User: The target is the Lin1550 protein from Campylobacterales: MTGISTKGIYGLGALYYLTLNLHKPSIQISEISQNTNIPQNYLEQILANLKKAGFLKSIRGPKGGYALAMPPEQIIVYDILEALEGGLCAIECRTDIEALKLFWEDAGSKVRQIFSLSLKDLLRYEEMIQRGNMYFI
The starting minibinder is: SLEEDIAEFREILRRLEYILERVKDDIEREAIRSAIREIRRYFANGGDASEADRKNRRSQAMQLSILFARENQ

This is the structural model for those sequences.
């Protein structure tokens, strides 16, 4: 079982930053790198792969950069991680024991459910932070 | 100084080349290759960049080398 790597964490972070800044038509990679603390050469490759997967688009020109290719409510965390990790929970059961085949299929389904949040759903955590800060003022 | 900058870039380059021999993930490998190309470009151009730009690129390249060294031990 491979865990979630830094690549997956960084890819989610980059797309989340774009989600927080939807008012901008595009965001340059240097801005993303600086605000996510992802090394720019690594971010370039992560964003290239996320573009290939259809989650974001590049915009040409002197004010170009990256933007989400679809509404954030349509971008699911599990799908981001799967695109970057190469099959996060593709459990192909290699057991001949039928009961354990059912167990592994059920386990895989539950892992998928845990990460079945959209980028828009993640904005809920921004609200939790803001409410916590106001509560302690 | 320029001499100190060149020495640091050579050490970072050596680290990146060492890590590249051990990293298997394609995305990570391409990030390392990109950083190596940028350092070699600076050497080929005689370090034709501002001091601030050199410091930024050194910091990013070092950060990358440390990150992947830890992930691939």
């Amino acid at each position: 079982m491979t865990g979630i790597s830094t690549k997956g964490i960084y890819g989610l972070g980059a797309l989340y930053y774009l989600t927080l800044n939807l008012h901008k038509p595009s965001i340059q990679i240097s801005e993303i790198s600086q605000n996510t603390n992802i090394p720019q050469n690594y971010l370039e490759q992560i964003l290239a792969n996320l573009k290939k997967a259809g989650f974001l688009k590049s915009i040409r020109g002197p004010k170009g950069g990256y933007a989400l290719a679809m509404p954030p409510e349509q971008i699911i965390v599990y799908d981001i991680l799967e695109a970057l990790e190469g099959g996060l929970c593709a459990i192909e059961c290699r057991t001949d024991i039928e009961a354990l085949k059912l167990f592994w299929e059920d386990a895989g389904s539950k892992v998928r459910q845990i990460f079945s949040l959209s980028l828009k759903d993640l904005l809920r955590y921004e609200e939790m932070i803001q409410r916590g800060n106001m509560y302690f003022i | 100084s320029l001499e100190e900058d060149i020495a640091e870039f050579r050490e970072i380059l050596r680290r990146l080349e060492y890590i590249l021999e051990r990293v298997k993930d394609d995305i990570e490998r391409e990030a390392i290759r990109s950083a190596i190309r940028e350092i070699r470009r600076y050497f080929a151009n005689g370090g034709d960049a501002s001091e601030a730009d050199r410091k930024n690129r050194r910091s990013q390249a070092m950060q990358l080398s440390i990150l992947f060294a830890r992930e691939n031990q």
Where do they meet?

Model: The binder's second and third helices cover a mostly helical site, including target Thr6, Lys7, Pro39, Gln40, Asn41, Tyr42, Gln45 and Asn49. All structures and binding effects here are computed, not measured.

User: Binder Glu30 rests against target Gln45. Does E30K cost us any binding?

Model: No, predicted binding holds about level. Lys30 also rests against Gln45, whose neutral amide apparently accepts either charge. The starting design remains the running best.

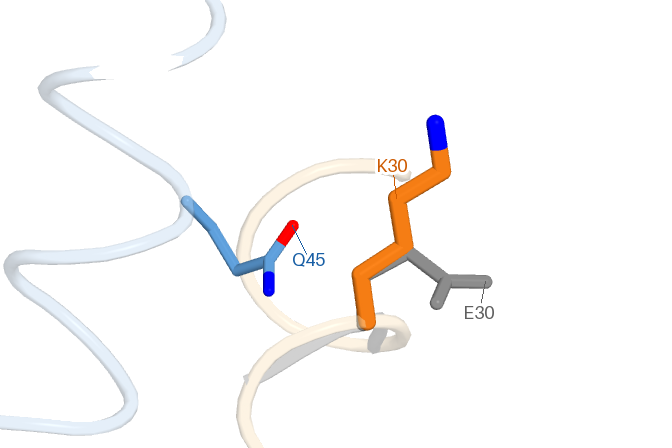
E30K beside target Gln45, with the old side chain gray, the new one orange and the target blue. The close-ups each come from a single predicted structure, whose polar contacts are dashed; the discussion ignores those that don't recur across predictions.

User: Tell me what E30K plus R57M does to affinity. Binder Arg57 has no regular target partner.

Model: The pair lowers predicted affinity, and the binder cannot be reliably placed. Since E30K alone is neutral, suspicion falls on R57M, though contacts don't explain why.

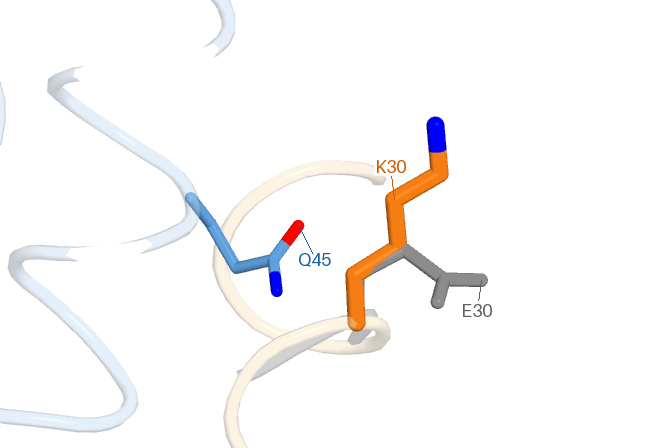
The E30K substitution in this pair, beside target Gln45.

User: Rate E30L, at that same Gln45 contact: helps, hurts, or neutral?

Model: It hurts predicted binding, and the docking becomes uncertain. Perhaps Gln45 suits a long, polar-tipped neighbor better than a branched hydrocarbon.

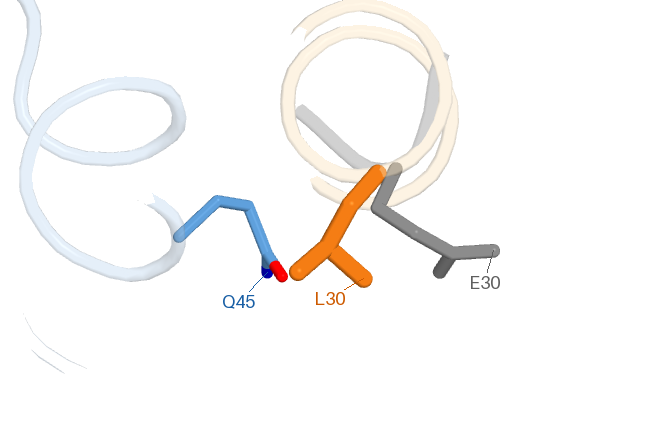
E30L overlaid on the earlier pose, near target Gln45.

User: Binder Ala61, in helix 3, has no consistent target contact. Which way does affinity move with A61N?

Model: Downward in the predictions, with no dependable complex. Asparagine is less suited to helices than alanine, so it may unsettle this one.

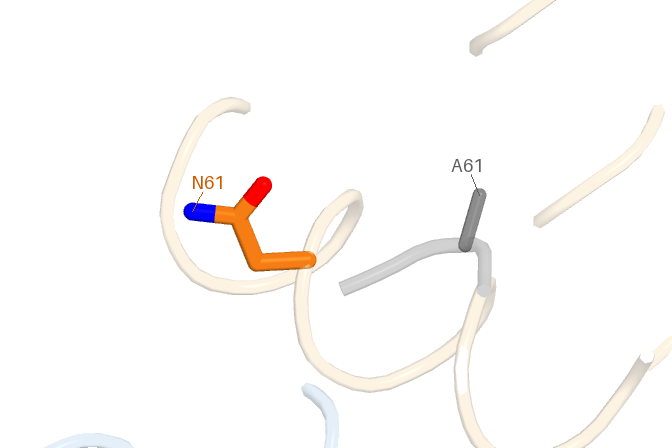
A61N overlaid on the earlier pose, with no target residue nearby.

User: Should I prioritize E30S with Q60Y? Binder Glu30 touches target Gln45, and binder Gln60 hydrogen-bonds to the target's Gln40 backbone.

Model: No, predicted binding falls and no clear arrangement emerges. Serine may be too short, or tyrosine too bulky to keep the backbone bond; their effects aren't separated.

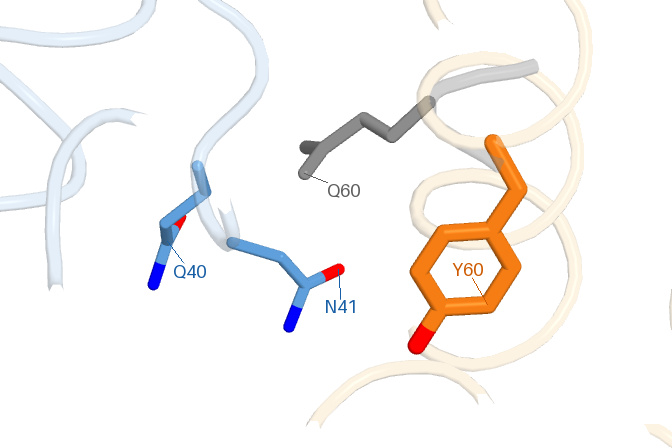
Q60Y overlaid on the earlier pose, near target Gln40 and Asn41.

User: What's the likely effect of A35D with E71D? Binder Ala35 lies against target Asn41, and binder Glu71 hydrogen-bonds to target Thr6.

Model: Likely a loss in predicted binding, with the placement unresolved. Asp35 may force a charge into a close fit, or the shorter Asp71 may miss Thr6.

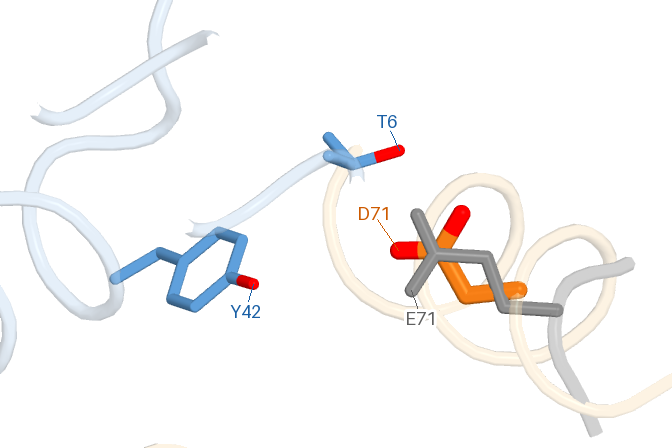
E71D overlaid on the earlier pose, near target Thr6 and Tyr42.

User: Binder Ala31 sits against target Tyr42. Does A31S cost us anything?

Model: Yes, modelled binding drops, and the docking is unreliable. The ring probably prefers a plain methyl group to a hydroxyl that needs a hydrogen-bond partner.

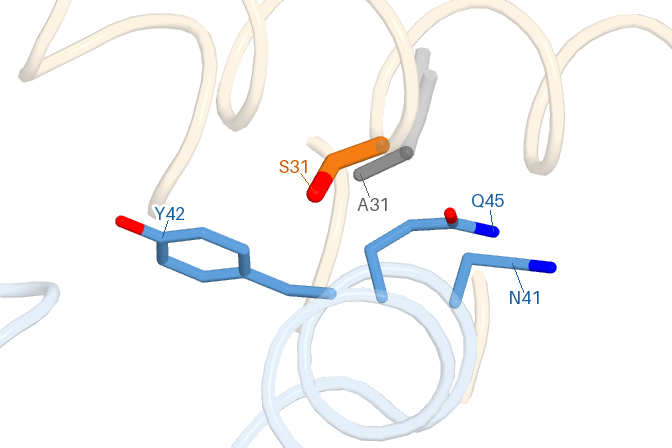
A31S overlaid on the earlier pose, near target Asn41, Tyr42 and Gln45.

User: Binder Phe68, in helix 3, also touches target Tyr42. Tell me what F68M does to affinity.

Model: It raises predicted affinity greatly. Met68 keeps the Tyr42 contact, and binder Leu67 now also reaches target Tyr10. Flexible methionine may let the helix settle where a rigid ring could not. This variant becomes the running best.

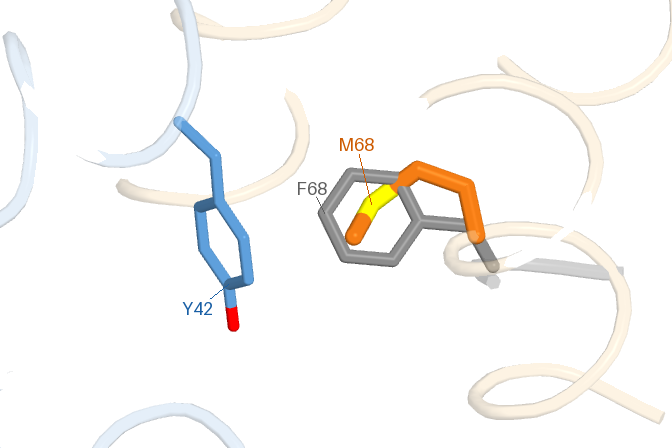
F68M beside target Tyr42.

User: Rate A61N on this new background, at the alanine without a regular target partner.

Model: It hurts predicted binding badly, leaving no trustworthy placement. Met68 doesn't rescue it, consistent with a problem within the binder's helix.

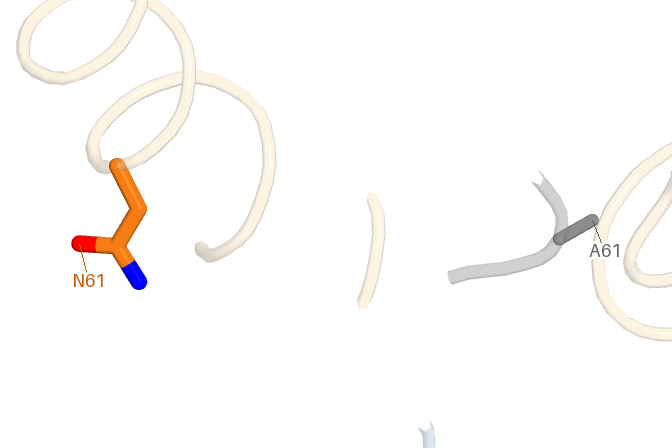
A61N overlaid on the F68M design's pose, with no target residue nearby.

User: Binder Leu2, in helix 1, makes no lasting target contact. Which direction does affinity move with L2K?

Model: Nowhere much in the predictions. Lys2 finds no partner either, and the chain's tip is probably permissive. The running best keeps Leu2.

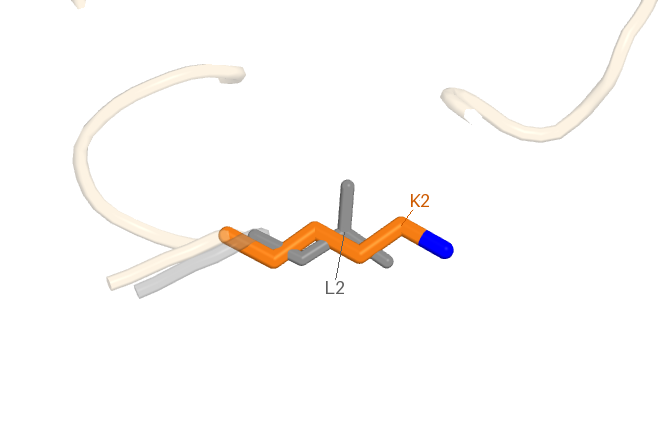
L2K, with no target residue nearby.

User: Should I prioritize E30Q, replacing the glutamate against target Gln45?

Model: No particular reason; predicted binding is about unchanged. Gln30 keeps the contact, again suggesting that length and polarity matter more than charge. Glu30 stays.

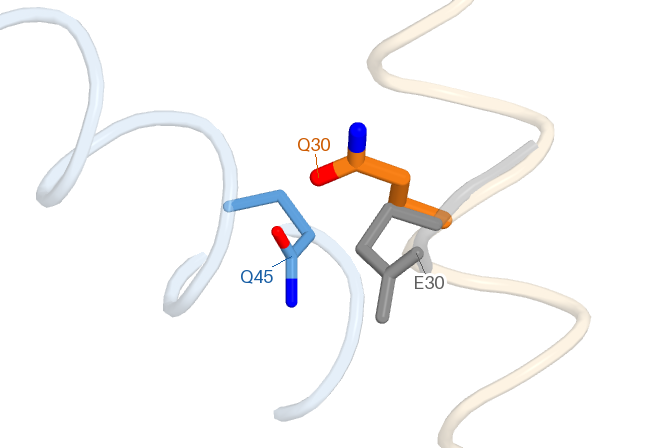
E30Q beside target Gln45.

User: Binder Leu67 nestles among target Tyr10, Pro39 and Tyr42. What's the likely effect of L67F?

Model: Likely a large loss in predicted binding, with no settled complex. The space seems to fit leucine but not a larger, rigid ring.

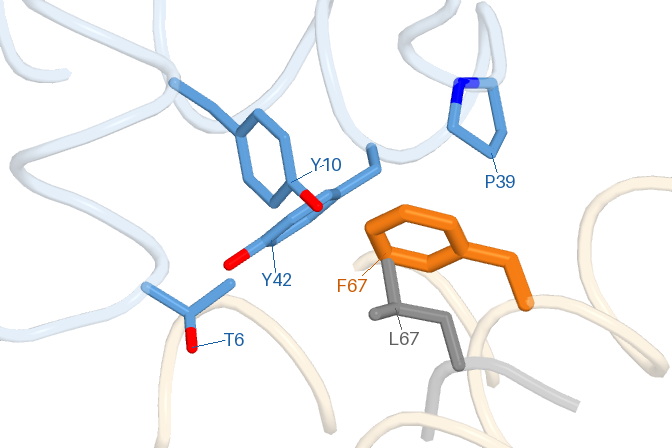
L67F among target Thr6, Tyr10, Pro39 and Tyr42.

User: Does I27A with A35V cost us anything? Binder Ile27 contacts target Lys7, Tyr42, Gln45 and Asn49, while binder Ala35 touches Asn41.

Model: Yes, predicted binding falls steeply, and the binder's position becomes doubtful. Ala27 would leave a gap and Val35 could crowd Asn41; either might be responsible.

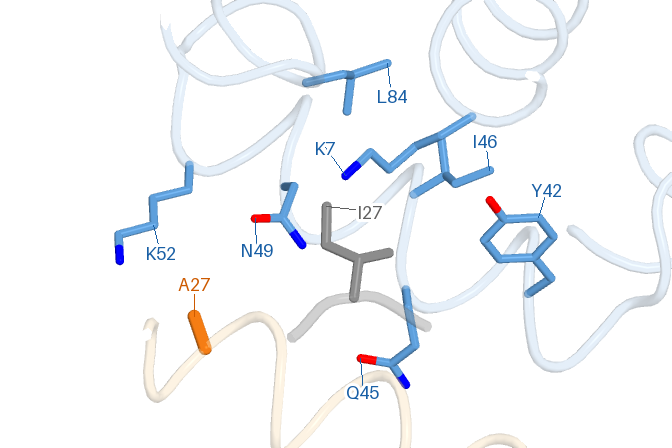
I27A overlaid on the earlier pose, with nearby target residues including Lys7, Tyr42, Gln45 and Asn49.

User: Tell me what S34D with E71I does. Binder Ser34 touches and hydrogen-bonds to target Asn41; binder Glu71 bonds to target Thr6.

Model: It sharply lowers predicted affinity, with no credible docking. Isoleucine's side chain cannot hydrogen-bond, and Asp34 may be repelled by target Glu44. Both could contribute.

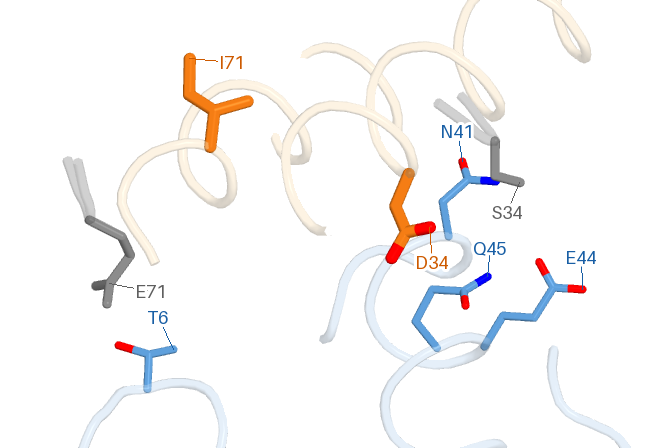
S34D and E71I overlaid on the earlier pose, near target Thr6, Asn41, Glu44 and Gln45.

User: Rate S34K with L64Q. Besides Ser34's bond to target Asn41, this affects binder Leu64, which lies against target Pro39 and Tyr42.

Model: It hurts modelled binding severely, and the arrangement is uncertain. Lysine may be too long for Ser34's role, or glutamine too polar for those rings.

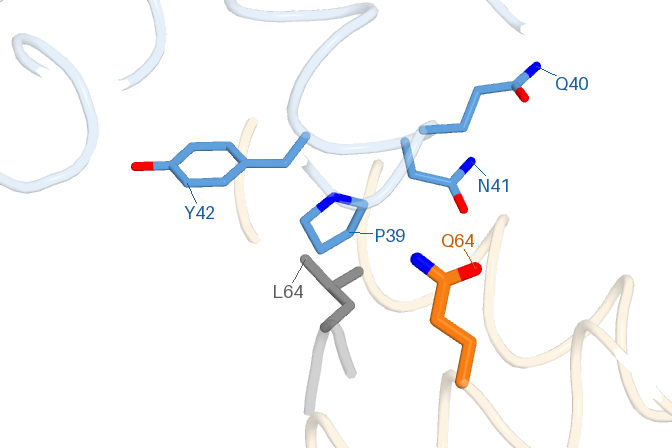
L64Q overlaid on the earlier pose, near target Pro39, Gln40, Asn41 and Tyr42.

User: Binder Tyr18, in helix 1, has no consistent target contact. Which way does affinity move with Y18A?

Model: Upward, as predicted. Ala18 has no partner either, and binder Leu64 loses its contact with target Tyr42, so the interface doesn't explain the gain. Alanine may stabilize the helix. The running best now carries F68M and Y18A.

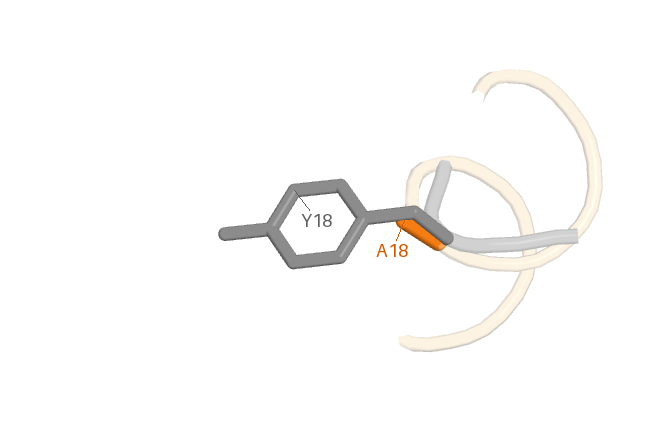
Y18A, with no target residue nearby.

User: Should I prioritize E30K with A61N? Glu30 still meets target Gln45, and Ala61 lacks a regular partner.

Model: No, predicted binding falls heavily, without a reliable placement. A61N is the likelier cause, since it hurts alone whereas E30K alone is neutral on the starting design.

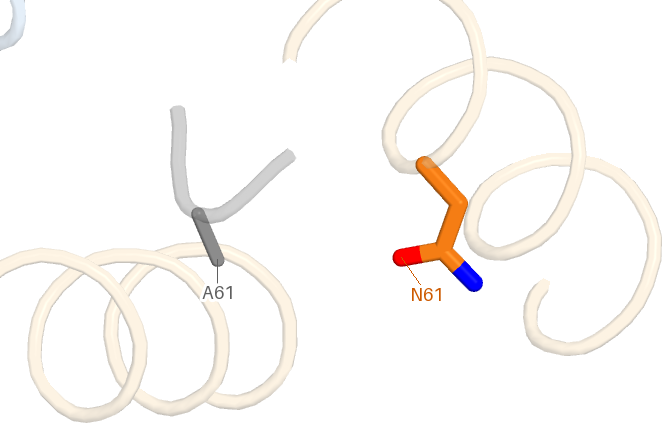
A61N from this pair overlaid on the earlier pose, with no target residue nearby.

User: Binder Arg15, in helix 1, makes no lasting target contact. What's the likely effect of R15M?

Model: Likely a large loss in computed binding, with the complex poorly defined. Target contacts offer no explanation; the arginine may support the binder's own fold.

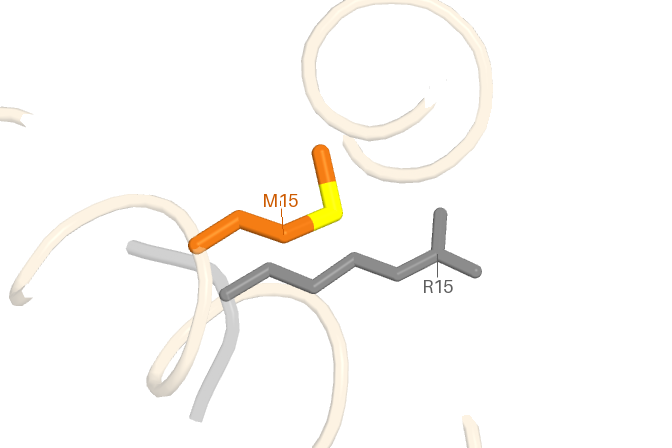
R15M overlaid on the earlier pose, with no target residue nearby.

User: Does E30K with Y42F cost us anything? Glu30 touches target Gln45, while the binder's own Tyr42, in helix 2, has no regular target partner.

Model: No, it gains predicted binding and becomes the running best. Lys30 keeps the Gln45 contact, and Phe42 has no steady partner. E30K's earlier neutrality hints that losing the hydroxyl helps, perhaps through internal packing, but Y42F is never tried alone.

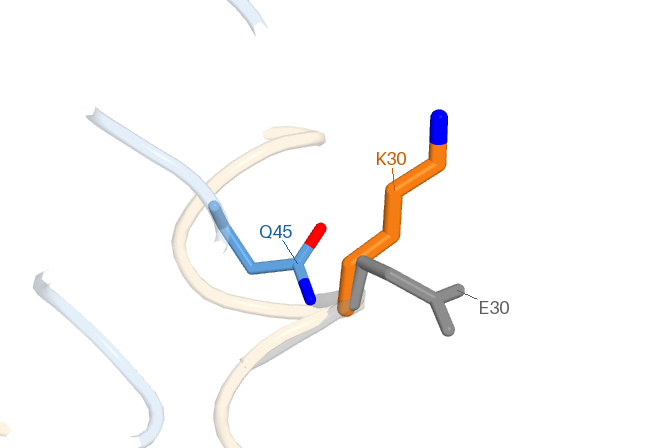
E30K from this pair, beside target Gln45.

User: Which design is best overall?

Model: That last variant, carrying Y18A, E30K, Y42F and F68M. It is predicted to bind far better than the start, with a confidently modelled interface.

Its sequence is: SLEEDIAEFREILRRLEAILERVKDDIERKAIRSAIREIRRFFANGGDASEADRKNRRSQAMQLSILMARENQ

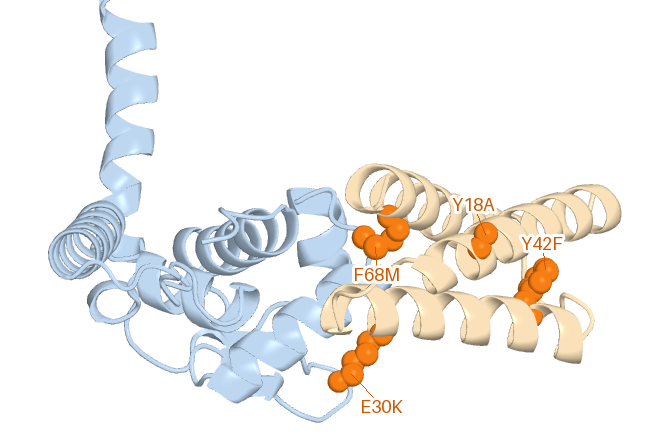
The final complex, with the target pale blue, the binder pale orange and the changed side chains as orange spheres.

User: What does this target want from a binder?

Model: The predictions favor well-fitted nonpolar side chains around target Tyr42: small Ala31, aliphatic Leu67 and flexible Met68. Binder Ile27 spans target Lys7, Tyr42, Gln45 and Asn49, while binder Leu64 and Gln63 cover target Pro39.

Polar contacts surround that core. Binder Asp25 forms a salt bridge with target Lys7, Ser34 and Glu38 hydrogen-bond to target Asn41, and Glu71 bonds to target Thr6. Binder Gln60 and Gln63 bond to the target backbone at Gln40 and Asn37, respectively. These, like Ile27 and Leu64, are changed only in pairs or not at all, so their individual importance is uncertain. Binder position 30 accepts long polar residues of any charge.

Within the binder, the predictions favor Ala18, Ala61, Arg15 and probably Arg57, with Phe42 less certain. They argue against phenylalanine at 67 or 68, serine at 31, leucine at 30, asparagine at 61, and assuming that a residue without target contacts is free to change.